# Substitutions in a minibinder against a LytTR family regulator

The target was a LytTR family transcriptional regulator from Siminovitchia.

Target sequence: MVKGVDAVKVNVNIDPNIKEDEIIISIKEMNTKVEKILSIITEEGANGVIPLQREERVYLVNPQEISHVFSEDNKCFAFRDKEKYRYKDTLKQFAERFRHNFMRISKYCVANISWMEYFEATFGGSLVVVFKNGEKEIVSRKYAKELKKALLKE

Starting minibinder: GPLLRTLKAEPGRADGRPVRIFTAHVVDRRGRRHRETEVVDADDSQPLRFAKLLDFMDRILARIAAQ

Computed backbone of the complex, before any changes:
Amino acid sequence: MVKGVDAVKVNVNIDPNIKEDEIIISIKEMNTKVEKILSIITEEGANGVIPLQREERVYLVNPQEISHVFSEDNKCFAFRDKEKYRYKDTLKQFAERFRHNFMRISKYCVANISWMEYFEATFGGSLVVVFKNGEKEIVSRKYAKELKKALLKE
Amino acid sequence: GPLLRTLKAEPGRADGRPVRIFTAHVVDRRGRRHRETEVVDADDSQPLRFAKLLDFMDRILARIAAQ
């Protein structure tokens, strides 16, 4: 055992009789070092799973399970299974990492395109997307215009 | 001006090939209801399809406003 400044014990147990490789991380609380390790293991991105937090647990979530991601009280949340889960990074970073499946639709929301069911106008005339799970979000005119400009070349 | 009520894109078929059917329900300034459709290729990526759907909405609203 090496005495170190970090006070982190590292064990690698090589056993040819185990059925599957396993990584166990025992920590008192989530930290940036462990978040980096999780990113390496899960290969965050288009085909990877997303670590999300709810009630002191970290869930590895398939992006296809998420209807939308939104900013609330300066925190970023993903909506999945009728619950919201904490995303560790910003809404902008989420939109950039998952742009294949997700589209920014407002200052506060990034939507999974495959979860969109239809659009409607509110009583006040705002454009609203209705997701397949019944959730609703405002689609800002600014972001709708930017999307059209980027993808529809005249 | 005219008011959008609903806007959607649904899978469909045209002459045996897969397509997407855009539908907009609009109410003009006289209270008349319009149901507008447009058929597009099923092969568009999801972001491009979404952008085309929004463009369809804008074109329909502008046309009805000019009536």
């Amino acid at each position: 055992m090496v005495k170190g400044v970090d006070a982190v014990k590292v064990n690698v147990n090589i056993d040819p009789n185990i059925k599957e490789d396993e990584i166990i991380i025992s920590i008192k609380e989530m930290n940036t070092k462990v978040e980096k390790i999780l990113s390496i293991i899960t290969e965050e991105g288009a085909n990877g799973v997303i670590p999300l937090q709810r009630e002191e647990r970290v869930y590895l979530v398939n992006p296809q399970e998420i209807s939308h991601v939104f900013s609330e009280d300066n925190k970023c949340f993903a909506f999945r299974d009728k619950e919201k889960y904490r995303y560790k990074d910003t809404l902008k970073q989420f939109a950039e990492r998952f742009r294949h499946n997700f589209m920014r639709i407002s200052k506060y929301c990034v939507a999974n395109i495959s979860w969109m069911e239809y659009f409607e106008a509110t009583f006040g005339g705002s454009l609203v997307v209705v997701f397949k799970n019944g959730e609703k979000e405002i689609v800002s005119r600014k972001y709708a215009k930017e999307l059209k400009k980027a993808l529809l070349k005249e | 001006g005219p008011l959008l009520r609903t806007l959607k894109a649904e899978p469909g078929r045209a002459d045996g090939r897969p397509v997407r059917i855009f539908t907009a329900h609009v109410v003009d300034r006289r209270g008349r209801r319009h149901r507008e459709t447009e058929v597009v290729d099923a092969d568009d990526s999801q972001p491009l399809r979404f952008a085309k759907l929004l463009d369809f909405m804008d074109r329909i609203l502008a046309r009805i406003a000019a009536q």

All structures and binding outcomes described here were predicted by computation rather than measured.

## Round 1: D55H+M57F

Under D55H+M57F, the predicted interface became far weaker than that of the starting sequence, which remained the working design. In the binder's helix, Asp55 had formed a salt bridge with target Lys148 and touched target Leu152, while Met57 had rested against target Leu127. The variant could not be placed reliably. Losing the negative charge or adding a rigid ring could each have been responsible.

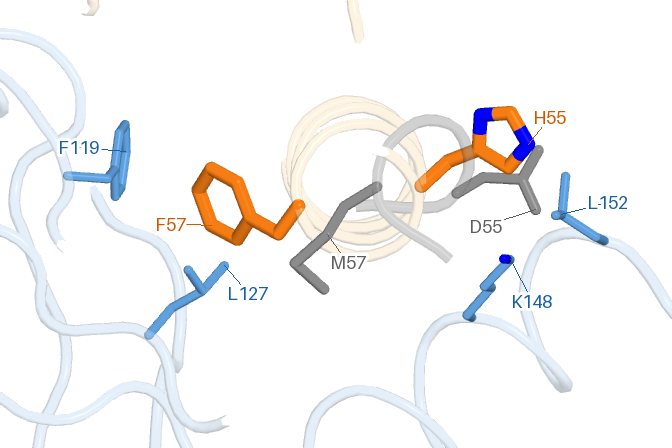
D55H+M57F, with old side chains in gray, new ones in orange, and target Phe119, Leu127, Lys148 and Leu152 in blue. Each close-up shows one of several predicted models, with close polar atoms joined by dashes; only those that persist from model to model count as bonds in the text.

## Round 2: L4F+K52I

The prediction for L4F+K52I was that binding went sharply down. Leu4, in the binder's first strand, had only grazed target Ala121 and Leu127, and Lys52 in its helix had just reached target Leu152. The variant gave no dependable bound structure, and such faint original contacts did not explain so large a loss.

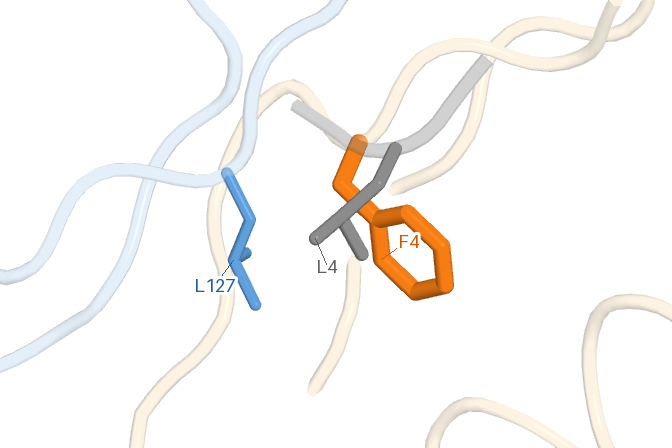
L4F beside target Leu127, with the variant laid onto the earlier design's pose.

## Round 3: L7V+K52W

With L7V+K52W, predicted binding weakened greatly. Binder Leu7 had held the first strand against target Phe119 through backbone hydrogen bonding and packing, whereas binder Lys52 had been peripheral. The variant's position on the target was uncertain. Valine's shorter reach and tryptophan's bulk were both possible causes.

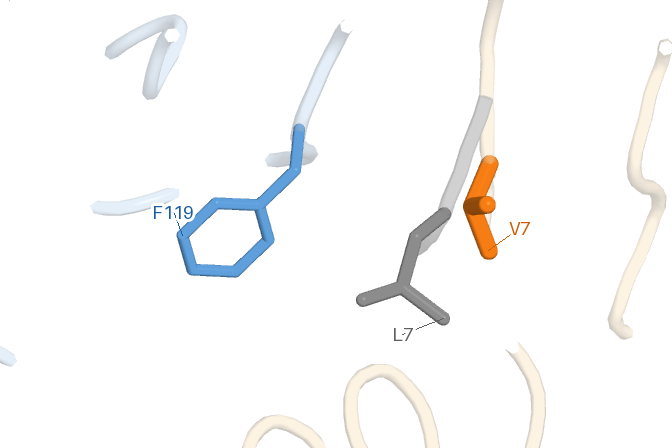
L7V beside target Phe119.

## Round 4: L54P

Modelled binding after L54P moved far downward relative to the working design. Binder Leu54 had lain in mid-helix against target Ala144 and Lys148. No trustworthy complex emerged, but proline lacks the amide hydrogen needed for helical hydrogen bonding, so it probably distorted the helix as well as removing leucine's packing.

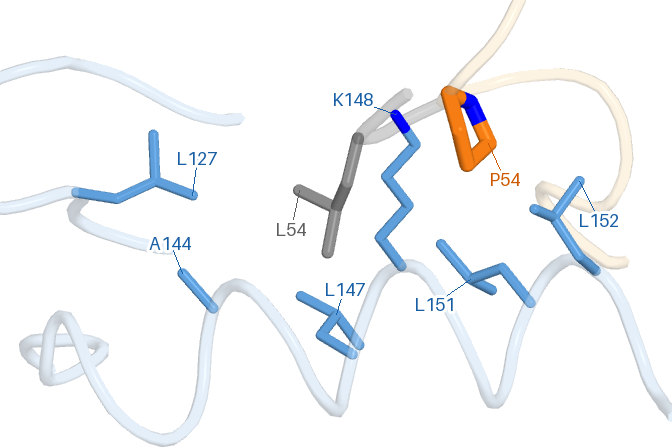
L54P among target Leu127, Ala144, Leu147, Lys148, Leu151 and Leu152.

## Round 5: A51I

A51I weakened predicted binding. The methyl group of Ala51, on the binder's helix, had nestled among target Leu147, Leu151 and Leu152, and the variant found no convincing placement. Although isoleucine matched these leucines in hydrophobicity, its branched side chain may have been too large for the space between the helices.

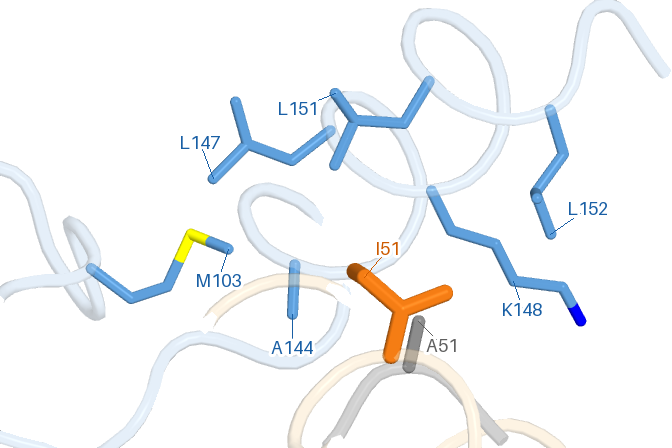
A51I facing target residues including Leu147, Leu151 and Leu152.

## Round 6: T6V

For T6V, the computed consequence was improved binding, and the variant became the working design. Binder Thr6 had only brushed target Phe119, but Val6 took over the backbone hydrogen bond to it from binder Leu7. Binder Leu4 gained a backbone hydrogen bond with target Ala121, and binder Arg5 settled against target Tyr118 and Glu120. Meanwhile, binder Leu7 and Lys8 lost their packing against target Phe119 and Tyr118, respectively.

The strand appeared to have shifted register. Valine favors extended backbones and lacks threonine's hydroxyl, which may have suited this position beside a hydrophobic ring.

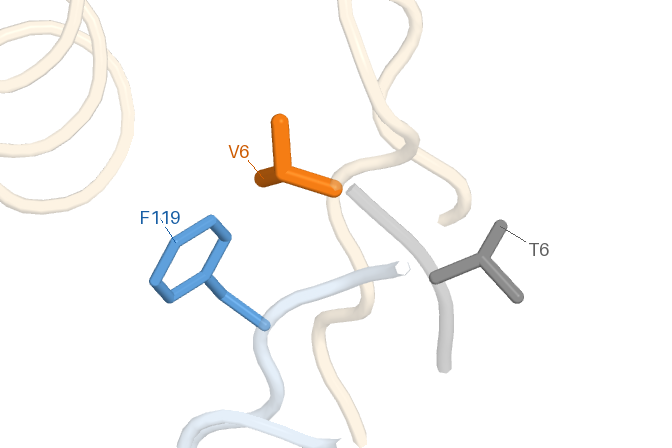
T6V beside target Phe119, with the old binder laid onto the new pose.

## Round 7: L48M

Under L48M, the predicted interface became neither clearly stronger nor weaker, and the working design kept Leu48. At this position in the binder's helix, both leucine and methionine leaned on target Leu151. Either hydrophobic side chain apparently served about equally well.

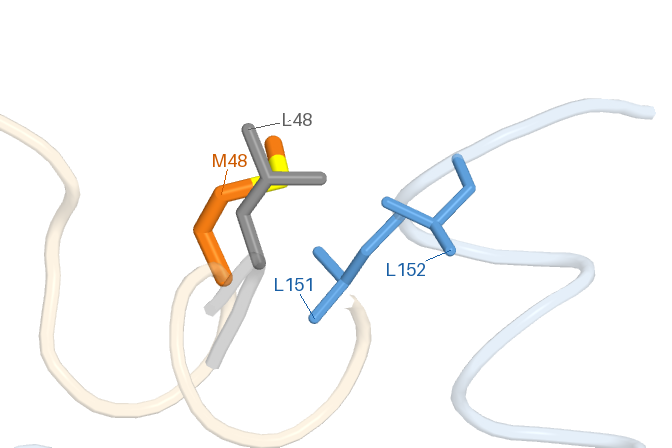
L48M near target Leu151 and Leu152.

## Round 8: P47R+L53V

The prediction for P47R+L53V put binding up, and both helix substitutions entered the working design. Binder Arg47 preserved proline's contact with target Met103 and added a hydrogen bond to the backbone of target Arg99. Binder Val53 touched target Phe119 as leucine had, and binder Met57 gained contact with target Glu120. Arginine's long reach to the target loop offered a plausible explanation, but neither substitution was tested alone.

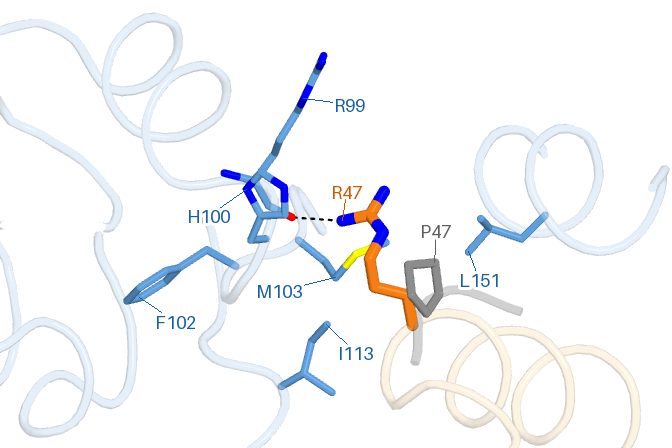
P47R near target residues including Arg99, His100 and Met103.

## Round 9: Q46Y+R47W

With Q46Y+R47W, modelled binding weakened. Near the start of the binder's helix, Tyr46 retained glutamine's contact with target Ile113. Binder Trp47 lay against target Met103 and Leu147 but gave up the hydrogen bond to target Arg99. Elsewhere, binder Leu4 gained packing against target Ala121, while binder Lys8 came close to the similarly charged target Lys132. The lost bond or the repulsion may have outweighed the added packing.

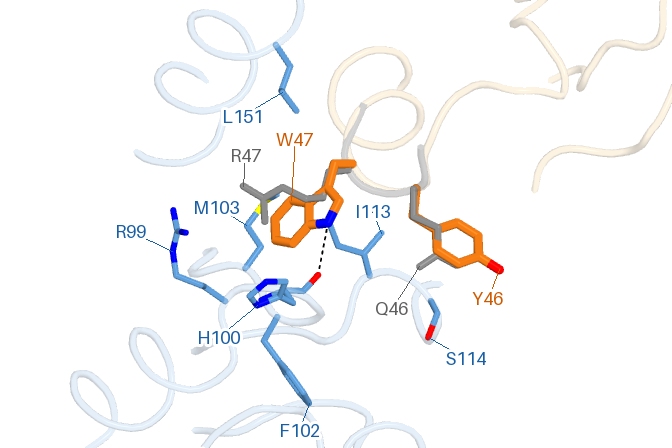
Q46Y+R47W near target residues including Arg99, Met103, Ile113 and Ser114.

## Round 10: M57L

Relative to the working design, computed binding after M57L moved downward. Binder Met57 had spanned target Phe119, Glu120 and Leu127. Leucine no longer reached Glu120, although binder Leu4 gained packing against target Ala121. Methionine's unbranched, flexible chain probably followed this surface better than a branched one could.

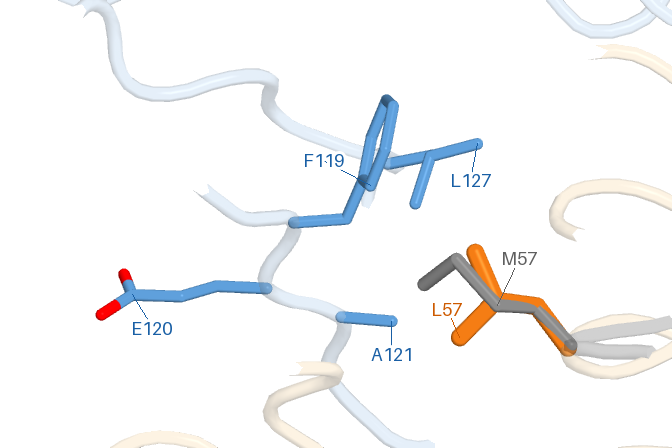
M57L facing target Phe119, Glu120, Ala121 and Leu127.

## Round 11: L7V+M57F

L7V+M57F greatly weakened predicted binding. Binder position 7 only skimmed target Glu117 and Tyr118 with either side chain. Binder Phe57 kept methionine's partners, target Phe119, Glu120 and Leu127, and added target Ala121, so the contacts did not account for the loss. A poor fit of the rigid ring would agree with rounds 1 and 10, but M57F was never tested alone.

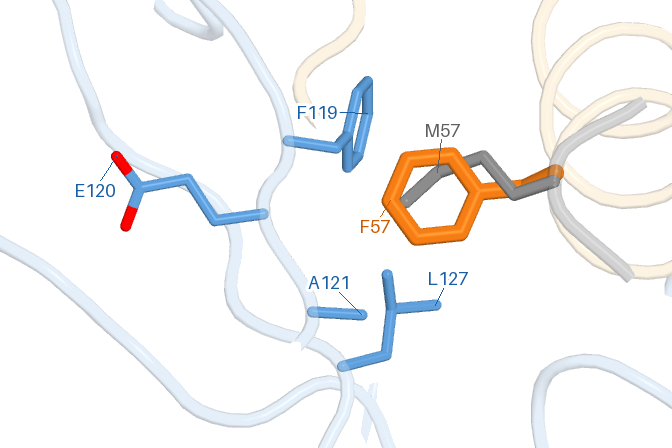
M57F facing target Phe119, Glu120, Ala121 and Leu127.

## Round 12: L4Y+K8G

For L4Y+K8G, the expected result was poorer binding. Binder Tyr4 and Gly8 preserved the backbone hydrogen bonds to target Ala121 and Glu117, respectively, and the tyrosine also pressed against Ala121. However, binder Arg29, Met57 and Leu61 lost their respective contacts with target Phe123, Glu120 and Ala121. The ring may have displaced neighboring parts of the binder, though this round could not separate its effect from glycine's.

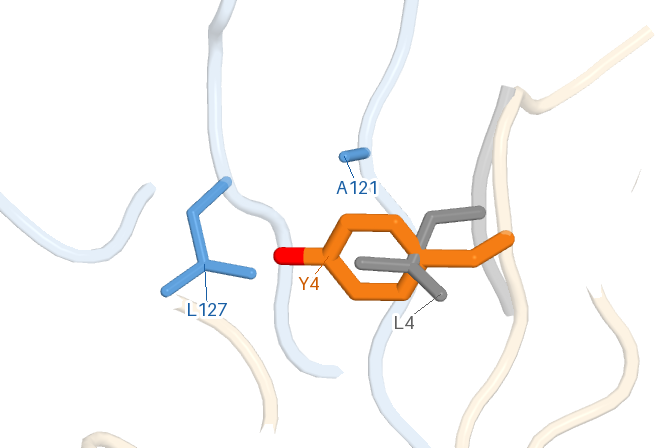
L4Y near target Ala121 and Leu127.

## Round 13: K52I

Under K52I, the modelled interface became weaker. In the working design, binder Lys52 rested against target Leu152, which isoleucine scarcely reached. Lysine carries a long hydrocarbon stem beneath its charged tip, and that length apparently mattered more here than overall hydrophobicity.

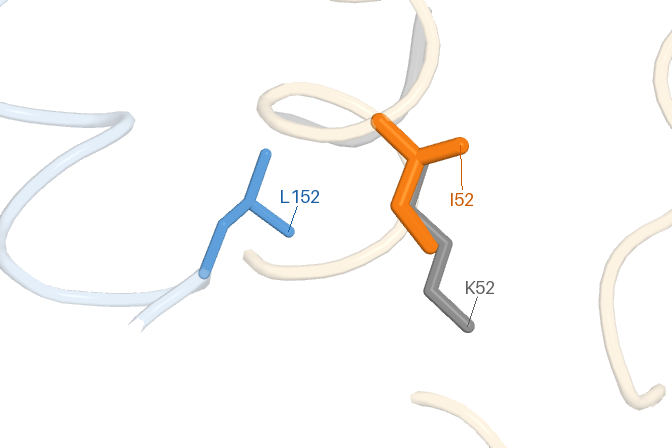
K52I beside target Leu152.

## Round 14: D55Q

The prediction for D55Q was essentially flat binding, and Asp55 stayed in the working design. Binder Gln55 still touched target Leu152 but lost both the packing and the salt bridge with target Lys148. That ion pair therefore seemed dispensable, perhaps because binder Asp58 could pair with the same lysine.

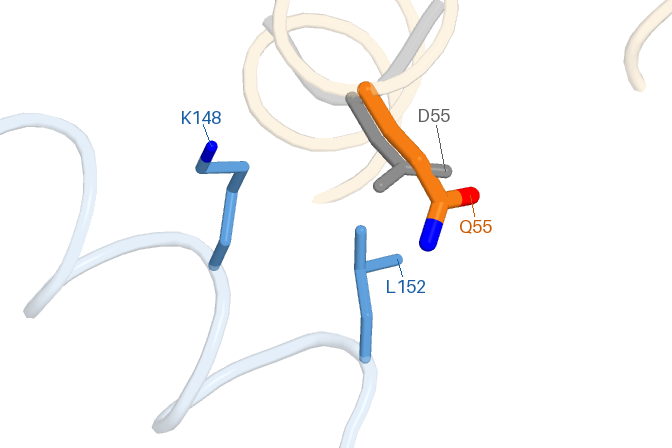
D55Q near target Lys148 and Leu152.

## Round 15: V6Y+R47V

With V6Y+R47V, predicted binding weakened severely. Binder Tyr6 kept the backbone hydrogen bond to target Phe119 and added packing there. Binder Val47 touched target Met103, Ile113 and Leu151 but lost the bond to target Arg99. Binder Leu4 gained packing against target Ala121, while binder Met57 parted from target Glu120. Crowding along the strand or the loss of arginine's reach may have contributed.

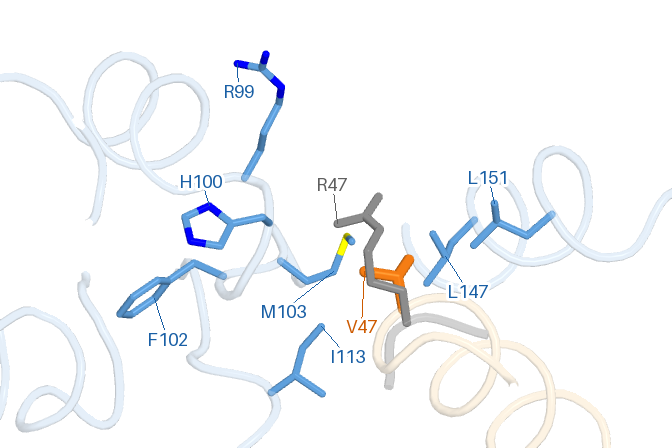
R47V near target residues including Arg99, Met103, Ile113 and Leu151.

## Round 16: L4Y

Computed binding after L4Y moved far below that of the working design. Binder Tyr4 again kept the backbone bond to target Ala121 and added packing against it, while binder Met57 again lost target Glu120. These modest changes did not explain the size of the drop, but tyrosine alone was evidently unfavorable, perhaps through its bulk. The milder loss in round 12 suggested that K8G had partly offset it.

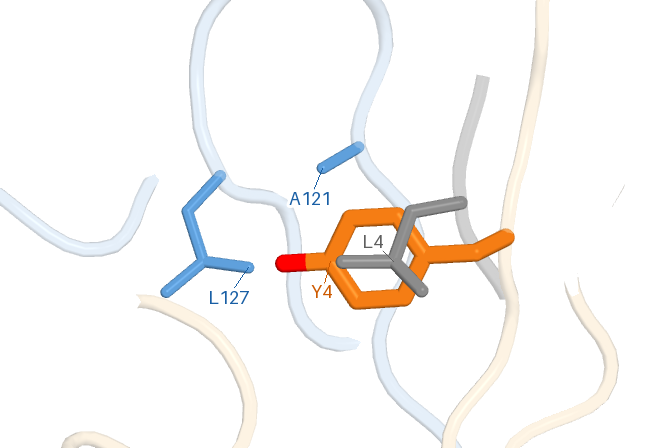
L4Y beside target Ala121 and Leu127.

## Round 17: K8F

K8F greatly improved predicted binding and was carried into the working design. In the loop after the binder's first strand, Lys8 had contributed a backbone hydrogen bond to target Glu117. Phe8 kept it and laid its ring against target Ile113, Met116 and Phe119. Binder Phe50 also gained contact with target Ile113, while binder Met57 lost target Glu120.

The new ring probably completed a hydrophobic cluster with Phe50, covering a patch poorly suited to lysine. The gain also suggested that methionine's contact with Glu120 was not essential.

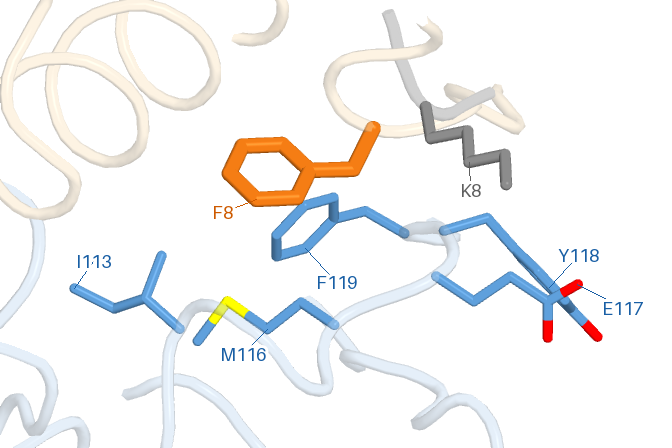
K8F among target Ile113, Met116, Glu117, Tyr118 and Phe119.

## Round 18: F8W+Q46N

For F8W+Q46N, the predicted consequence was worse binding. Binder Trp8 kept phenylalanine's contacts and added packing against target Glu117. Binder Asn46 still touched target Ile113 but exchanged a hydrogen bond to target Ser114 for one to the backbone of target His100. Binder Leu48 and Ala65 gained contacts with target Leu151 and Phe123, respectively, while binder Phe50 lost target Ile113. Either the larger ring or the shorter amide may have disturbed the cluster.

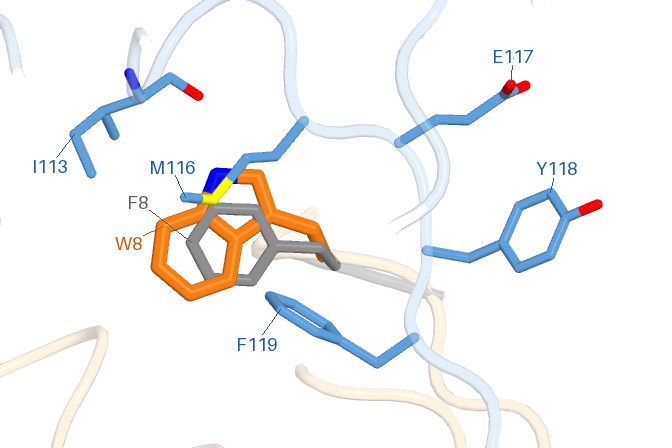
F8W among target Ile113, Met116, Glu117, Tyr118 and Phe119.

## What the target wanted from a binder

The best design overall came from round 17 and carried T6V+K8F+P47R+L53V. It was predicted to bind far better than the starting design, with a confidently modelled interface.

Final minibinder: GPLLRVLFAEPGRADGRPVRIFTAHVVDRRGRRHRETEVVDADDSQRLRFAKVLDFMDRILARIAAQ

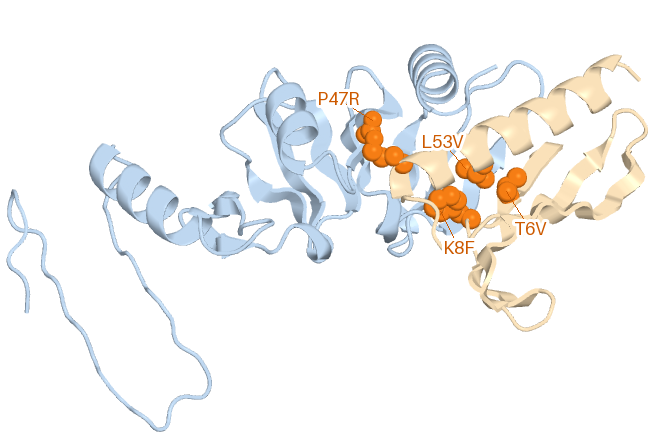
The whole final complex, with the target in pale blue, the binder in pale orange and side chains that differ from the start as orange spheres.

The predictions favored a binder that paired a strand with the target's own and laid a helix over the adjoining hydrophobic surface. Binder Leu3, Leu4, Val6 and Phe8 made backbone hydrogen bonds along target Ala121, Phe119 and Glu117, and binder Arg5 formed a salt bridge with target Glu120. The best-supported choices were valine at binder position 6 and phenylalanine at position 8, whose ring shared target Ile113, Met116 and Phe119 with binder Phe50.

Along the binder's helix, the predictions favored a small residue at 51, a long lysine at 52, leucine at 54 and flexible methionine at 57. Arg47 and Val53 were favored as a pair, although arginine's hydrogen bond to target Arg99 was absent from the final complex. Binder Asp55 and Asp58 paired with target Lys148, with glutamine tolerated at 55.

The predictions argued against proline in mid-helix, isoleucine at binder positions 51 and 52, leucine at 57 and tyrosine at 4. New or larger aromatic rings at binder positions 6, 8, 46, 47, 52 and 57 otherwise appeared only in unsuccessful pairs, with K8F the exception. Added bulk often added contacts without improving predicted binding, and it helped most where a ring met a hydrophobic patch while preserving the backbone pairing.